# Substitutions in a minibinder against an Anaerolineae transcriptional repressor

Target, the repressor or possibly one domain of it: MTSKAVPEVQERLEQWWARLQAQGYRRTLPREAVTRVLAASDRVLEVMEVFQQARAYYPRLGLVTVYRTLDKLTEVGLVQRVHRPDGCGAYVAVPEGHVHLALCSVCGRVYFFKGDDISALMAEVARQSGFRLESHWLQFFGLCPECQQNLQEVP

Starting design, a 67-residue minibinder: MSLEEIAEMVKHVAPRLSPEEFKEFLEEIREDFPDLGIEIFEDPDGTYLVIFKNPEGRIEISLRLKQ

In silico complex, binder last:
């Protein structure tokens, strides 16, 4: 599987900015550098990884701008903050219509999935706890196929 | 950003920075949050105590920079 072509990433970026601007978020070169990095990545990225990659597009980029842009992307639902098993926070673009994910604990590759039916589980949790459940998020941790194969090849 | 959010950001980011980069990061924060007071103390063992203050409160954190 090849990476997404540059035109496809550019289309996603334009769709993101239409949504951000509709929310009153002005498009600036530093903010665009950050959003471009997220729009192009199929792996989770920690804040410093985003910063380092985005500086290729805008060398004067500041870390506060990176952090606040990621916060806004998360707020509008374009990016999701994901916690790795070791507690480090990272970010990844959320494809439209996807609500759940599996994270490779080695390389950070993410697989998004939908169509799960956990209503029976939610009903059981609600019954046992007495909570009215209002939302949920399902995240699995594991190994992607590539990392599974790499571990089998370790001498 | 709330005081807690600023402190969390600094605690997360600063350990990846050299002392020079840390100074630049703090200056960016001062420019972005002009009402924020920042005090910094370095212990002999290389640990930094950083105190953030604004009219709503005060928070302090401990961290080490990149070696």
């Amino acid at each position: 599987m090849t990476s997404k072509a540059v035109p496809e990433v550019q289309e996603r970026l334009e769709q993101w900015w239409a949504r951000l601007q509709a929310q009153g978020y002005r498009r600036t070169l530093p903010r665009e550098a950050v959003t471009r990095v997220l729009a192009a990545s199929d792996r989770v990225l920690e804040v410093m990884e985003v910063f380092q990659q985005a500086r290729a597009y805008y060398p004067r980029l500041g870390l506060v701008t990176v952090y606040r842009t990621l916060d806004k992307l998360t707020e509008v639902g374009l990016v999701q903050r994901v916690h790795r098993p070791d507690g480090c926070g990272a970010y990844v673009a959320v494809p439209e219509g996807h609500v759940h994910l599996a994270l490779c604990s080695v390389c950070g590759r993410v697989y998004f999935f939908k169509g799960d039916d956990i209503s029976a589980l939610m009903a059981e949790v609600a019954r046992q706890s007495g909570f009215r459940l209002e939302s949920h998020w399902l995240q699995f941790f594991g190994l992607c196929p590539e990392c599974q194969q790499n571990l089998q090849e370790v001498p | 950003m709330s005081l807690e959010e600023i402190a969390e950001m600094v605690k997360h980011v600063a350990p990846r920075l050299s002392p020079e980069e840390f100074k630049e990061f703090l200056e960016e924060i001062r420019e972005d949050f002009p009402d924020l007071g920042i005090e910094i103390f370095e212990d002999p063992d290389g640990t930094y105590l950083v105190i953030f203050k604004n009219p709503e409160g005060r928070i302090e954190i401990s961290l080490r920079l990149k070696q």

The site centered on the target helix carrying L63, V64, T65, Y67 and R68, with the preceding loop residue G62 and nearby M48. The binder met it mainly through its first two helices and the loop between them. All structures, and all effects on binding, were computed rather than measured.

## E28D

According to the prediction, E28D bound worse than the starting design, which remained the working design. Binder E28, in helix 2, had rested against target G62 and V64 and hydrogen-bonded to the backbone of L63 and V64. The variant could not be placed reliably. Aspartate keeps the charge but is one carbon shorter, and probably fell short of that backbone.

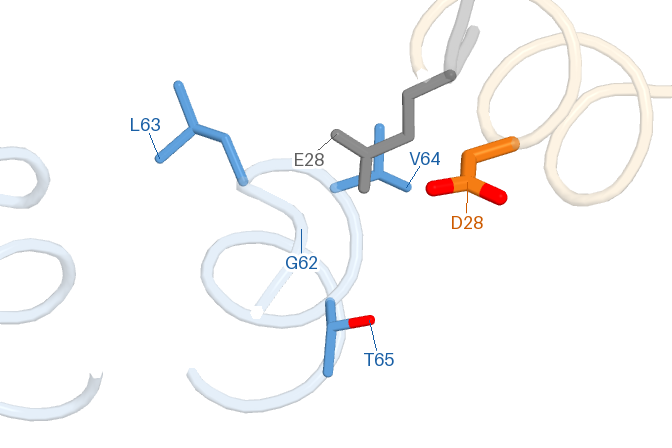
E28D near target G62 through T65, with the old side chain gray, the new one orange and target residues blue. Only one of the repeated predictions is pictured each time, with dashes for its possible hydrogen bonds; the text follows the consensus of the predictions, so the two can differ.

## D32H+F33A

The model indicated improved binding for D32H+F33A, which became the working design. Binder H32, in helix 2, lay against target V64 as aspartate had, while loop position 33 made no lasting target contact before or after. Elsewhere, binder E5 gained a salt bridge to target R68, and E28 gained packing against L63. Removing a charge beside a nonpolar valine may have helped, but neither substitution was isolated.

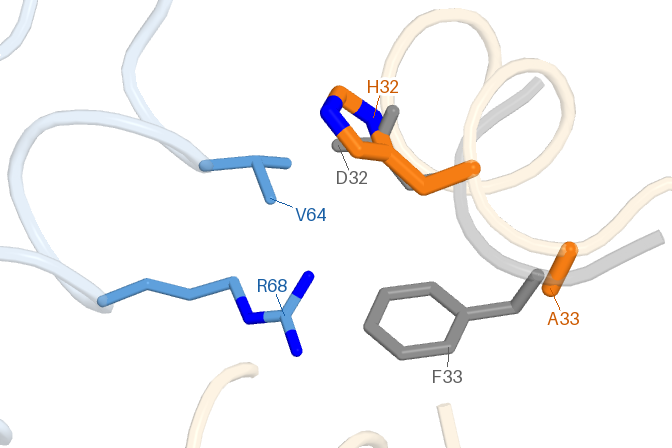
D32H+F33A, with target V64 and R68.

## I29M

On this prediction, I29M would make binding much weaker, and it was dropped. Binder I29 had only grazed target V64, yet methionine left no dependable binding pose. So small a contact does not explain the loss; isoleucine may have helped position helix 2.

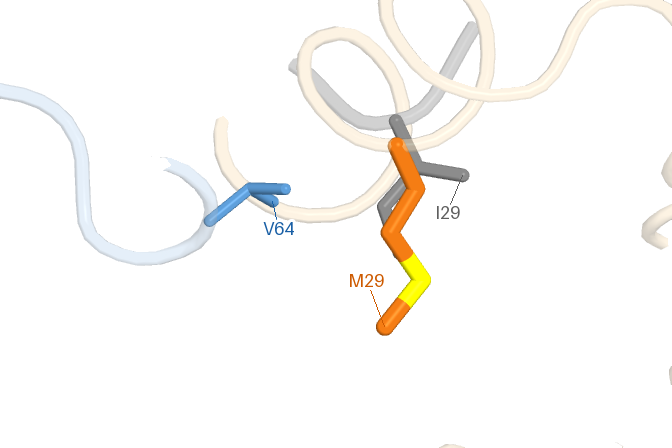
I29M beside target V64.

## M9W+H12Y+E28V+H32W

Predicted affinity after M9W+H12Y+E28V+H32W stood far below that of the working design, and the set was discarded. In helix 1, binder M9 had contacted target V64 and Y67, and H12 had contacted Y67, R81 and Y91. The complex became uncertain. Valine cannot make E28's side-chain hydrogen bonds, and the larger aromatics may have crowded the interface.

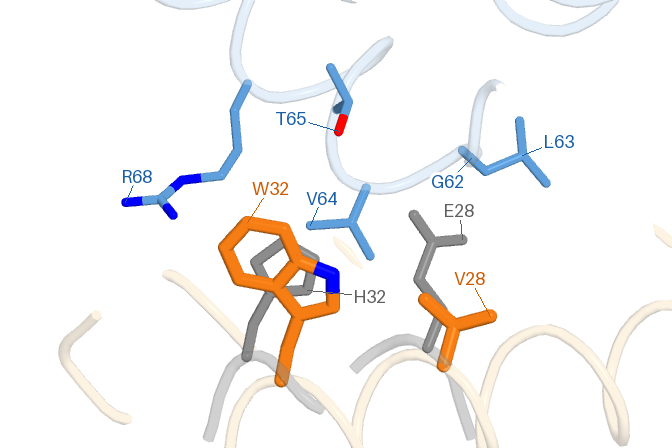
E28V and H32W laid onto the earlier design's pose, near target G62 through T65 and R68.

## E8V+H12D+R16K+D43N

Checked in silico, E8V+H12D+R16K+D43N looked like an upgrade, and all four were carried forward. Binder K16 kept arginine's contact with target M48 and formed a salt bridge to E46. D12 only brushed target V47 and Y67, giving up histidine's broader packing. Binder V8 lightly touched Y67 and R81, and strand position 43 stayed out of steady contact. Binder E28 also gained a hydrogen bond to the backbone of target T65. The new polar contacts may have outweighed the lost packing, though no single substitution could be credited.

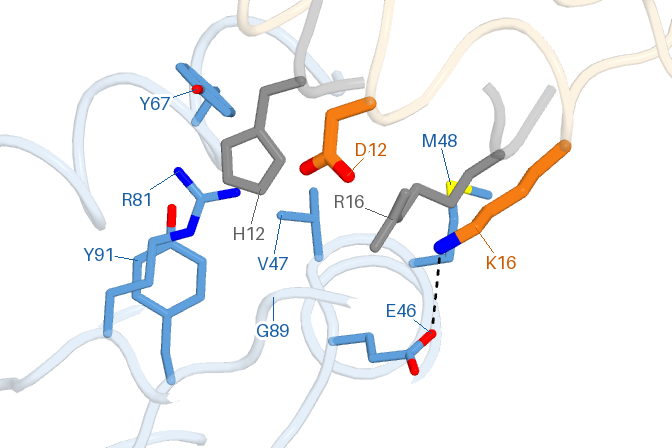
H12D and R16K among target E46, V47, M48, Y67, R81 and Y91.

## E28Q

In the modelled complex, E28Q bound far less favorably than the working design and was rejected. Binder E28 had been hydrogen-bonding to the backbone of target L63, V64 and T65; with glutamine, no convincing pose emerged. Glutamine has the reach but lacks the charge. This suggested that the carboxylate capped the start of the target helix, where exposed backbone NH groups favor a negative partner.

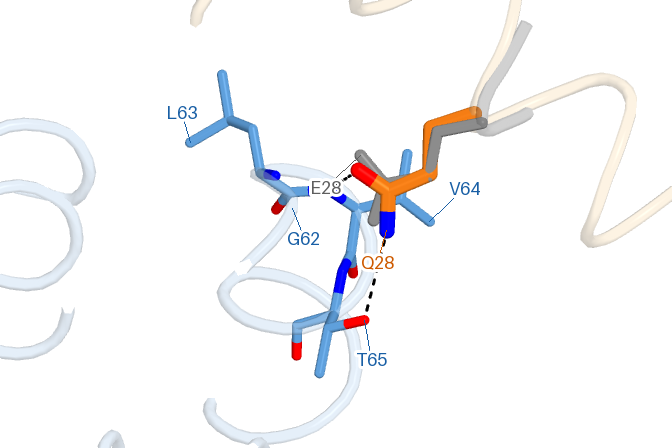
E28Q beside target G62, L63, V64 and T65.

## L17F

L17F was predicted to bind much worse than the working design and was not kept. Binder L17, in the loop between the helices, had nestled against target M48 and L63. Phenylalanine retained only L63, perhaps because its rigid ring fitted this nonpolar patch poorly.

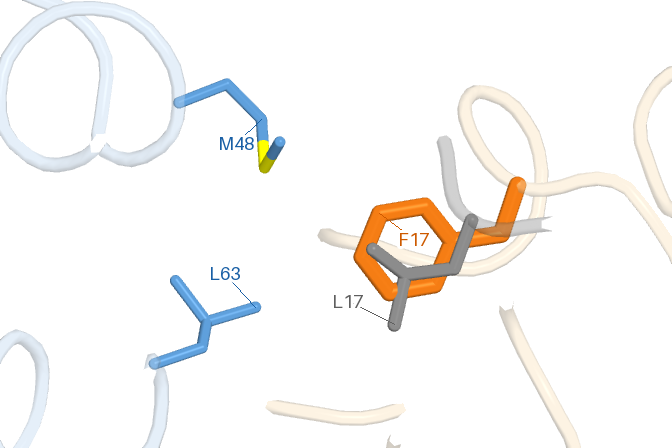
L17F with target M48 and L63.

## V13F+K16M+F25I+E28D

Modelling of V13F+K16M+F25I+E28D showed severely impaired binding, so the working design stood. Binder V13 had touched target V47, and F25, in helix 2, had covered L63 and V64. The variant had no reliable placement. It altered both nonpolar contacts, removed the charge binder K16 offered target E46, and included E28D, already unfavorable alone.

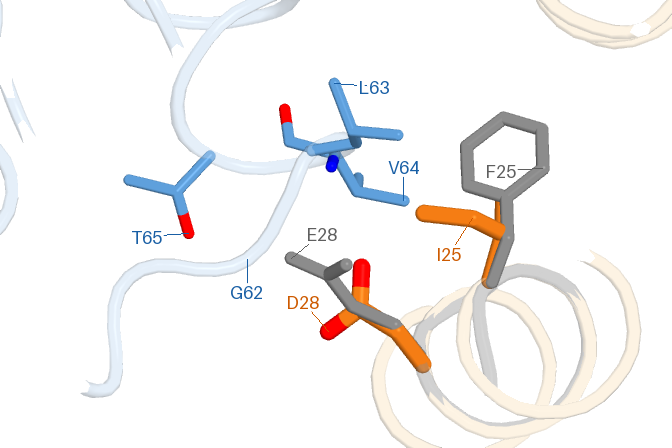
E28D and F25I laid onto the earlier design's pose, beside target G62 through T65.

## F25Y+E28D

By this calculation, F25Y+E28D would weaken binding sharply, and the pair was set aside. No trustworthy pose remained. Tyrosine added a hydroxyl to the binder ring that had lain on nonpolar target L63 and V64, but its effect could not be separated from the shortening at position 28.

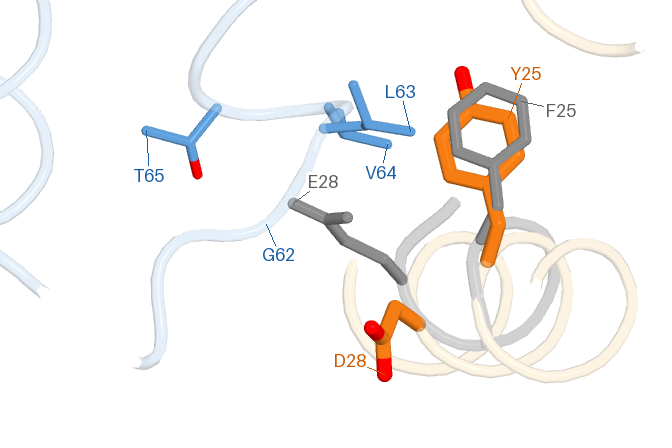
E28D and F25Y laid onto the earlier design's pose, beside target G62 through T65.

## E28L

Computed affinity after E28L fell far below that of the working design, and glutamate stayed. The binder's position became uncertain. Leucine might suit target L63 and V64 chemically, but its side chain cannot hydrogen-bond to their backbone, which apparently mattered more.

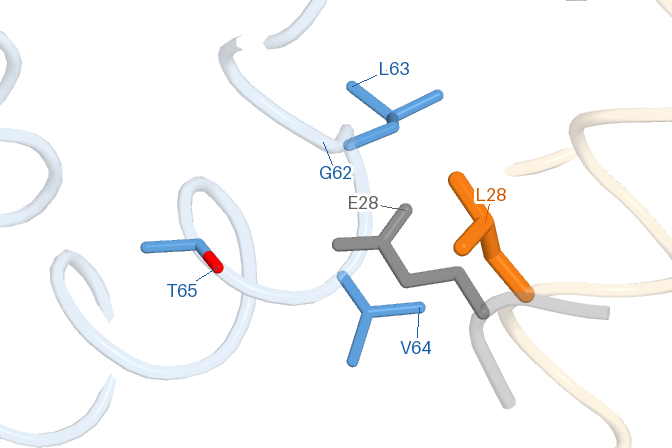
E28L near target G62, L63, V64 and T65.

## E5T

Evaluated computationally, E5T looked like a downgrade and was dropped. Neither glutamate nor threonine at this helix 1 position held a steady target contact, the earlier salt bridge having lapsed. The contacts therefore did not explain the result, although threonine is less suited to a helix.

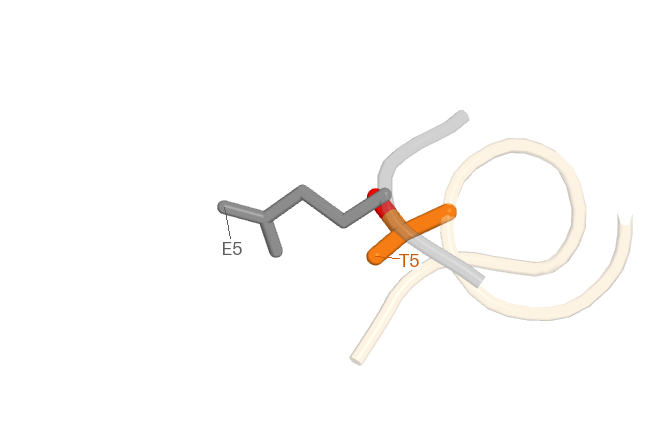
E5T, with no target residue close enough to be drawn.

## L17P+E28D+I29E+H32N

In simulations, L17P+E28D+I29E+H32N bound far less favorably than the working design and was discarded, with no credible pose. Proline constrained the binder loop facing target M48 and L63, while the other substitutions changed residues around target V64. Any of them, including the shortened acid at 28, could have contributed.

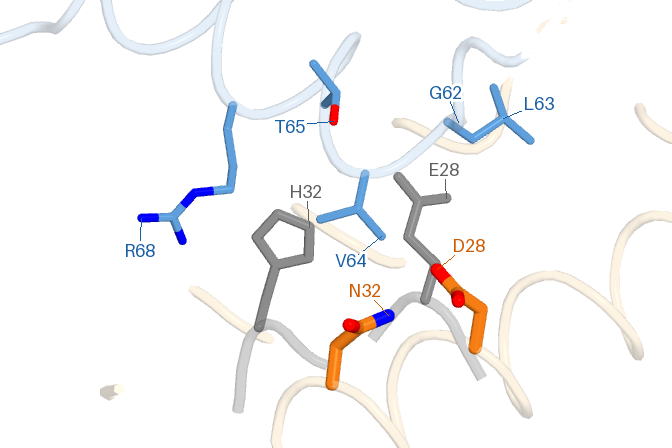
E28D and H32N laid onto the earlier design's pose, near target G62 through T65 and R68.

## L17W

According to the prediction, L17W bound far worse than the working design, so leucine remained. Where binder L17 had contacted target M48 and L63, tryptophan gave no dependable complex. As with phenylalanine, the ring was probably too bulky.

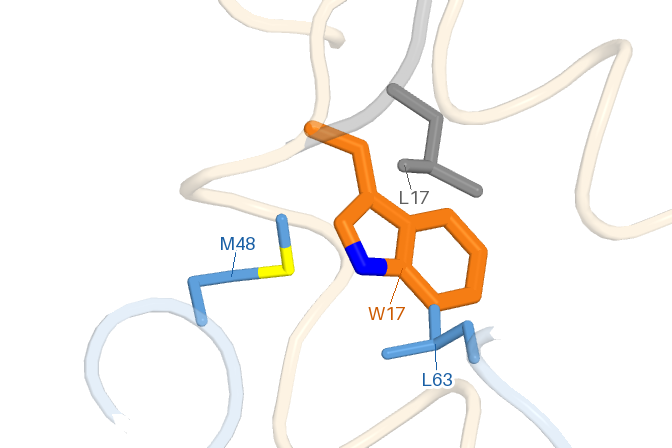
L17W beside target M48 and L63.

## E5F+M9A+K16Y+E28F

The model returned greatly impaired binding for E5F+M9A+K16Y+E28F, and none was retained. The variant could not be positioned with confidence. Alanine removed most of the binder side chain that had met target V64 and Y67, tyrosine removed the charge facing target E46, and F28 could not cap the target helix. Their separate costs were unknown.

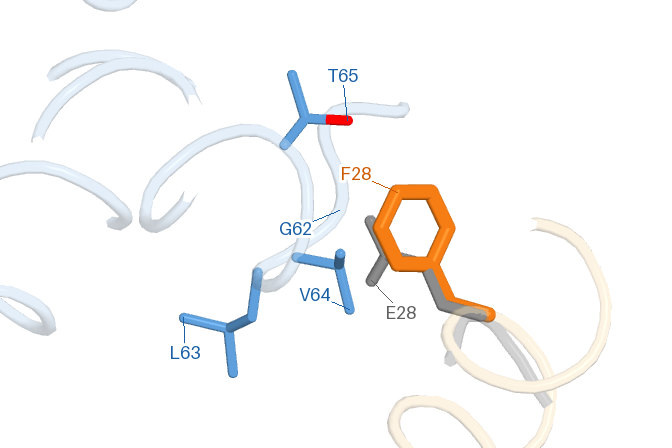
E28F laid onto the earlier design's pose, beside target G62 through T65.

## E28H

On this prediction, E28H would make binding much weaker, and it was rejected. The pose was again unresolved. Histidine can hydrogen-bond, but it lacks the negative charge and flexible reach that seemed to match binder E28 to the backbone of target L63 through T65.

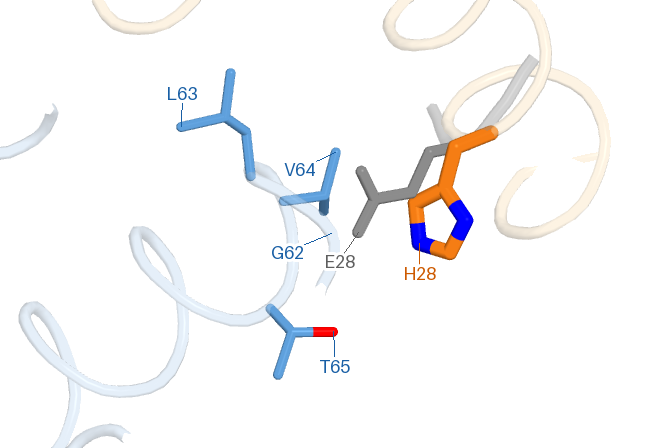
E28H laid onto the earlier design's pose, beside target G62 through T65.

## L17I

Predicted affinity after L17I stood above that of the working design, and isoleucine was adopted. Binder I17 touched target M48 and L63 more lightly than leucine had, and binder E28 lost its packing against L63. The contacts thus did not account for the gain. Branching nearer the backbone may have suited the binder loop.

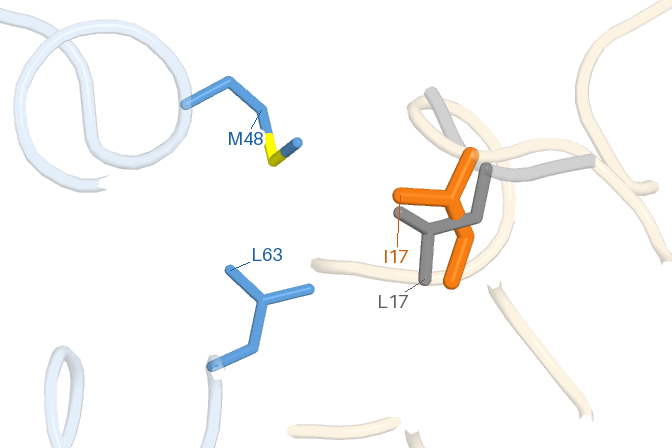
L17I with target M48 and L63.

## I17M

Checked in silico, I17M looked like a major downgrade, and isoleucine stayed. Binder M17 lost target M48 and only skimmed L63, although binder V13 gained contact with L63. Together with the aromatic variants, this suggested that position 17 needed a compact, branched side chain.

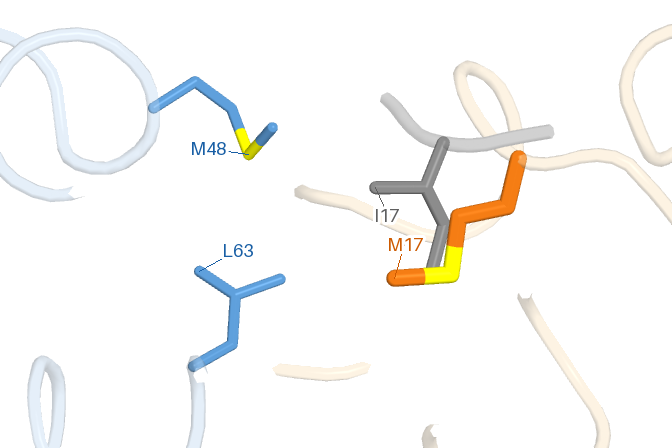
I17M near target M48 and L63.

## H32Q

In the modelled complex, H32Q bound more favorably and became the working design. Binder H32 had by then rested against target V64 and R68. Glutamine kept the V64 contact and formed hydrogen bonds to T65 and R68, while binder K16 gained packing against target V47. A flexible amide, able both to donate and to accept hydrogen bonds, probably suited this polar edge better than the ring.

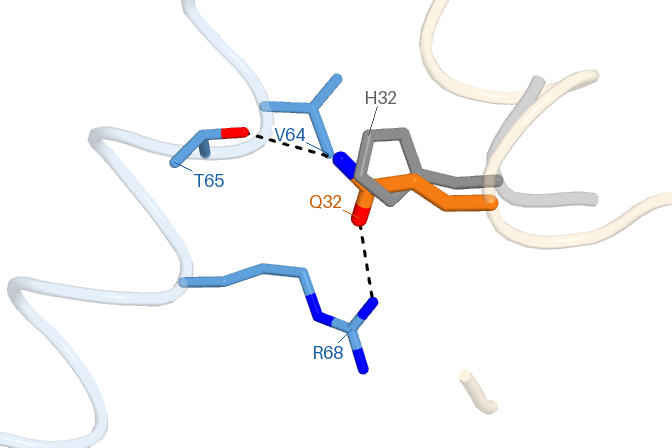
H32Q with target V64, T65 and R68.

## D12E+K16H+Q32N+I40V

D12E+K16H+Q32N+I40V was predicted to bind far worse than the working design and was not kept. Binder D12 had come to hydrogen-bond with and pack against target Y67; glutamate kept only the hydrogen bond. H16 held target M48 but lost V47. The shorter N32 stayed on V64 but lost the bonds to T65 and R68, and binder E28 also lost a hydrogen bond to T65. Strand position 40 made no steady contact either way. These losses plausibly added up.

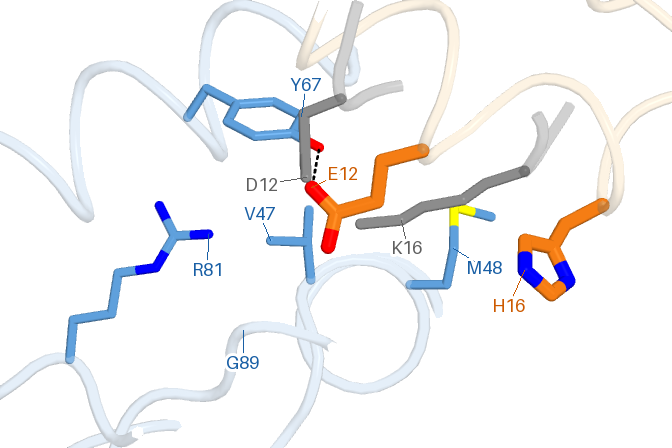
D12E and K16H among target V47, M48, Y67, R81 and G89.

## The final design

The best design overall was the H32Q variant: MSLEEIAVMVKDVAPKISPEEFKEFLEEIREQAPDLGIEIFENPDGTYLVIFKNPEGRIEISLRLKQ

Relative to the start, it carried E8V+H12D+R16K+L17I+D32Q+F33A+D43N. It was predicted to bind far better, with a confidently modelled interface.

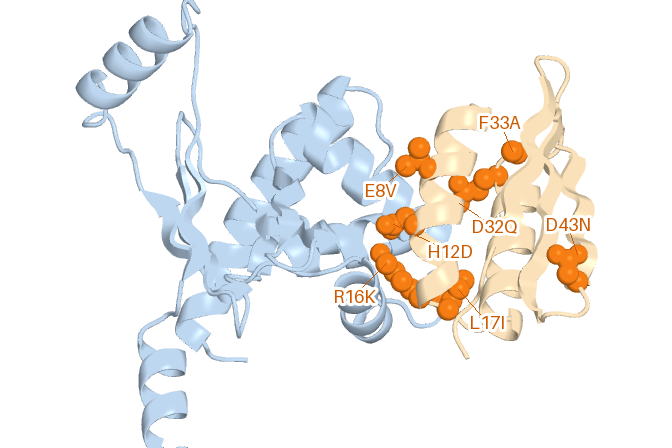
The final complex, with the target pale blue, the binder pale orange and side chains that differ from the start as orange spheres.

## What this target wants

Above all, the predictions favored glutamate at binder position 28, hydrogen-bonded to the backbone of target L63, V64 and T65. Both length and charge appeared necessary, since aspartate, glutamine, leucine and histidine each fared worse alone. They also favored glutamine at 32, reaching target T65 and R68, and compact, branched isoleucine at 17, against M48 and L63.

The remaining contacts came from binder F25 on target L63 and V64, M9 on V64 and Y67, D12 and V13 on Y67, K16 on V47 and M48, and M1 on R68. This argued for nonpolar side chains at 9, 13 and 25, a hydrogen-bonding one at 12 and a long one at 16, though none was varied alone.

The predictions advised against replacing E28, placing aromatics or methionine at 17, or making I29M or E5T, both of which lowered computed binding despite little or no contact with the target.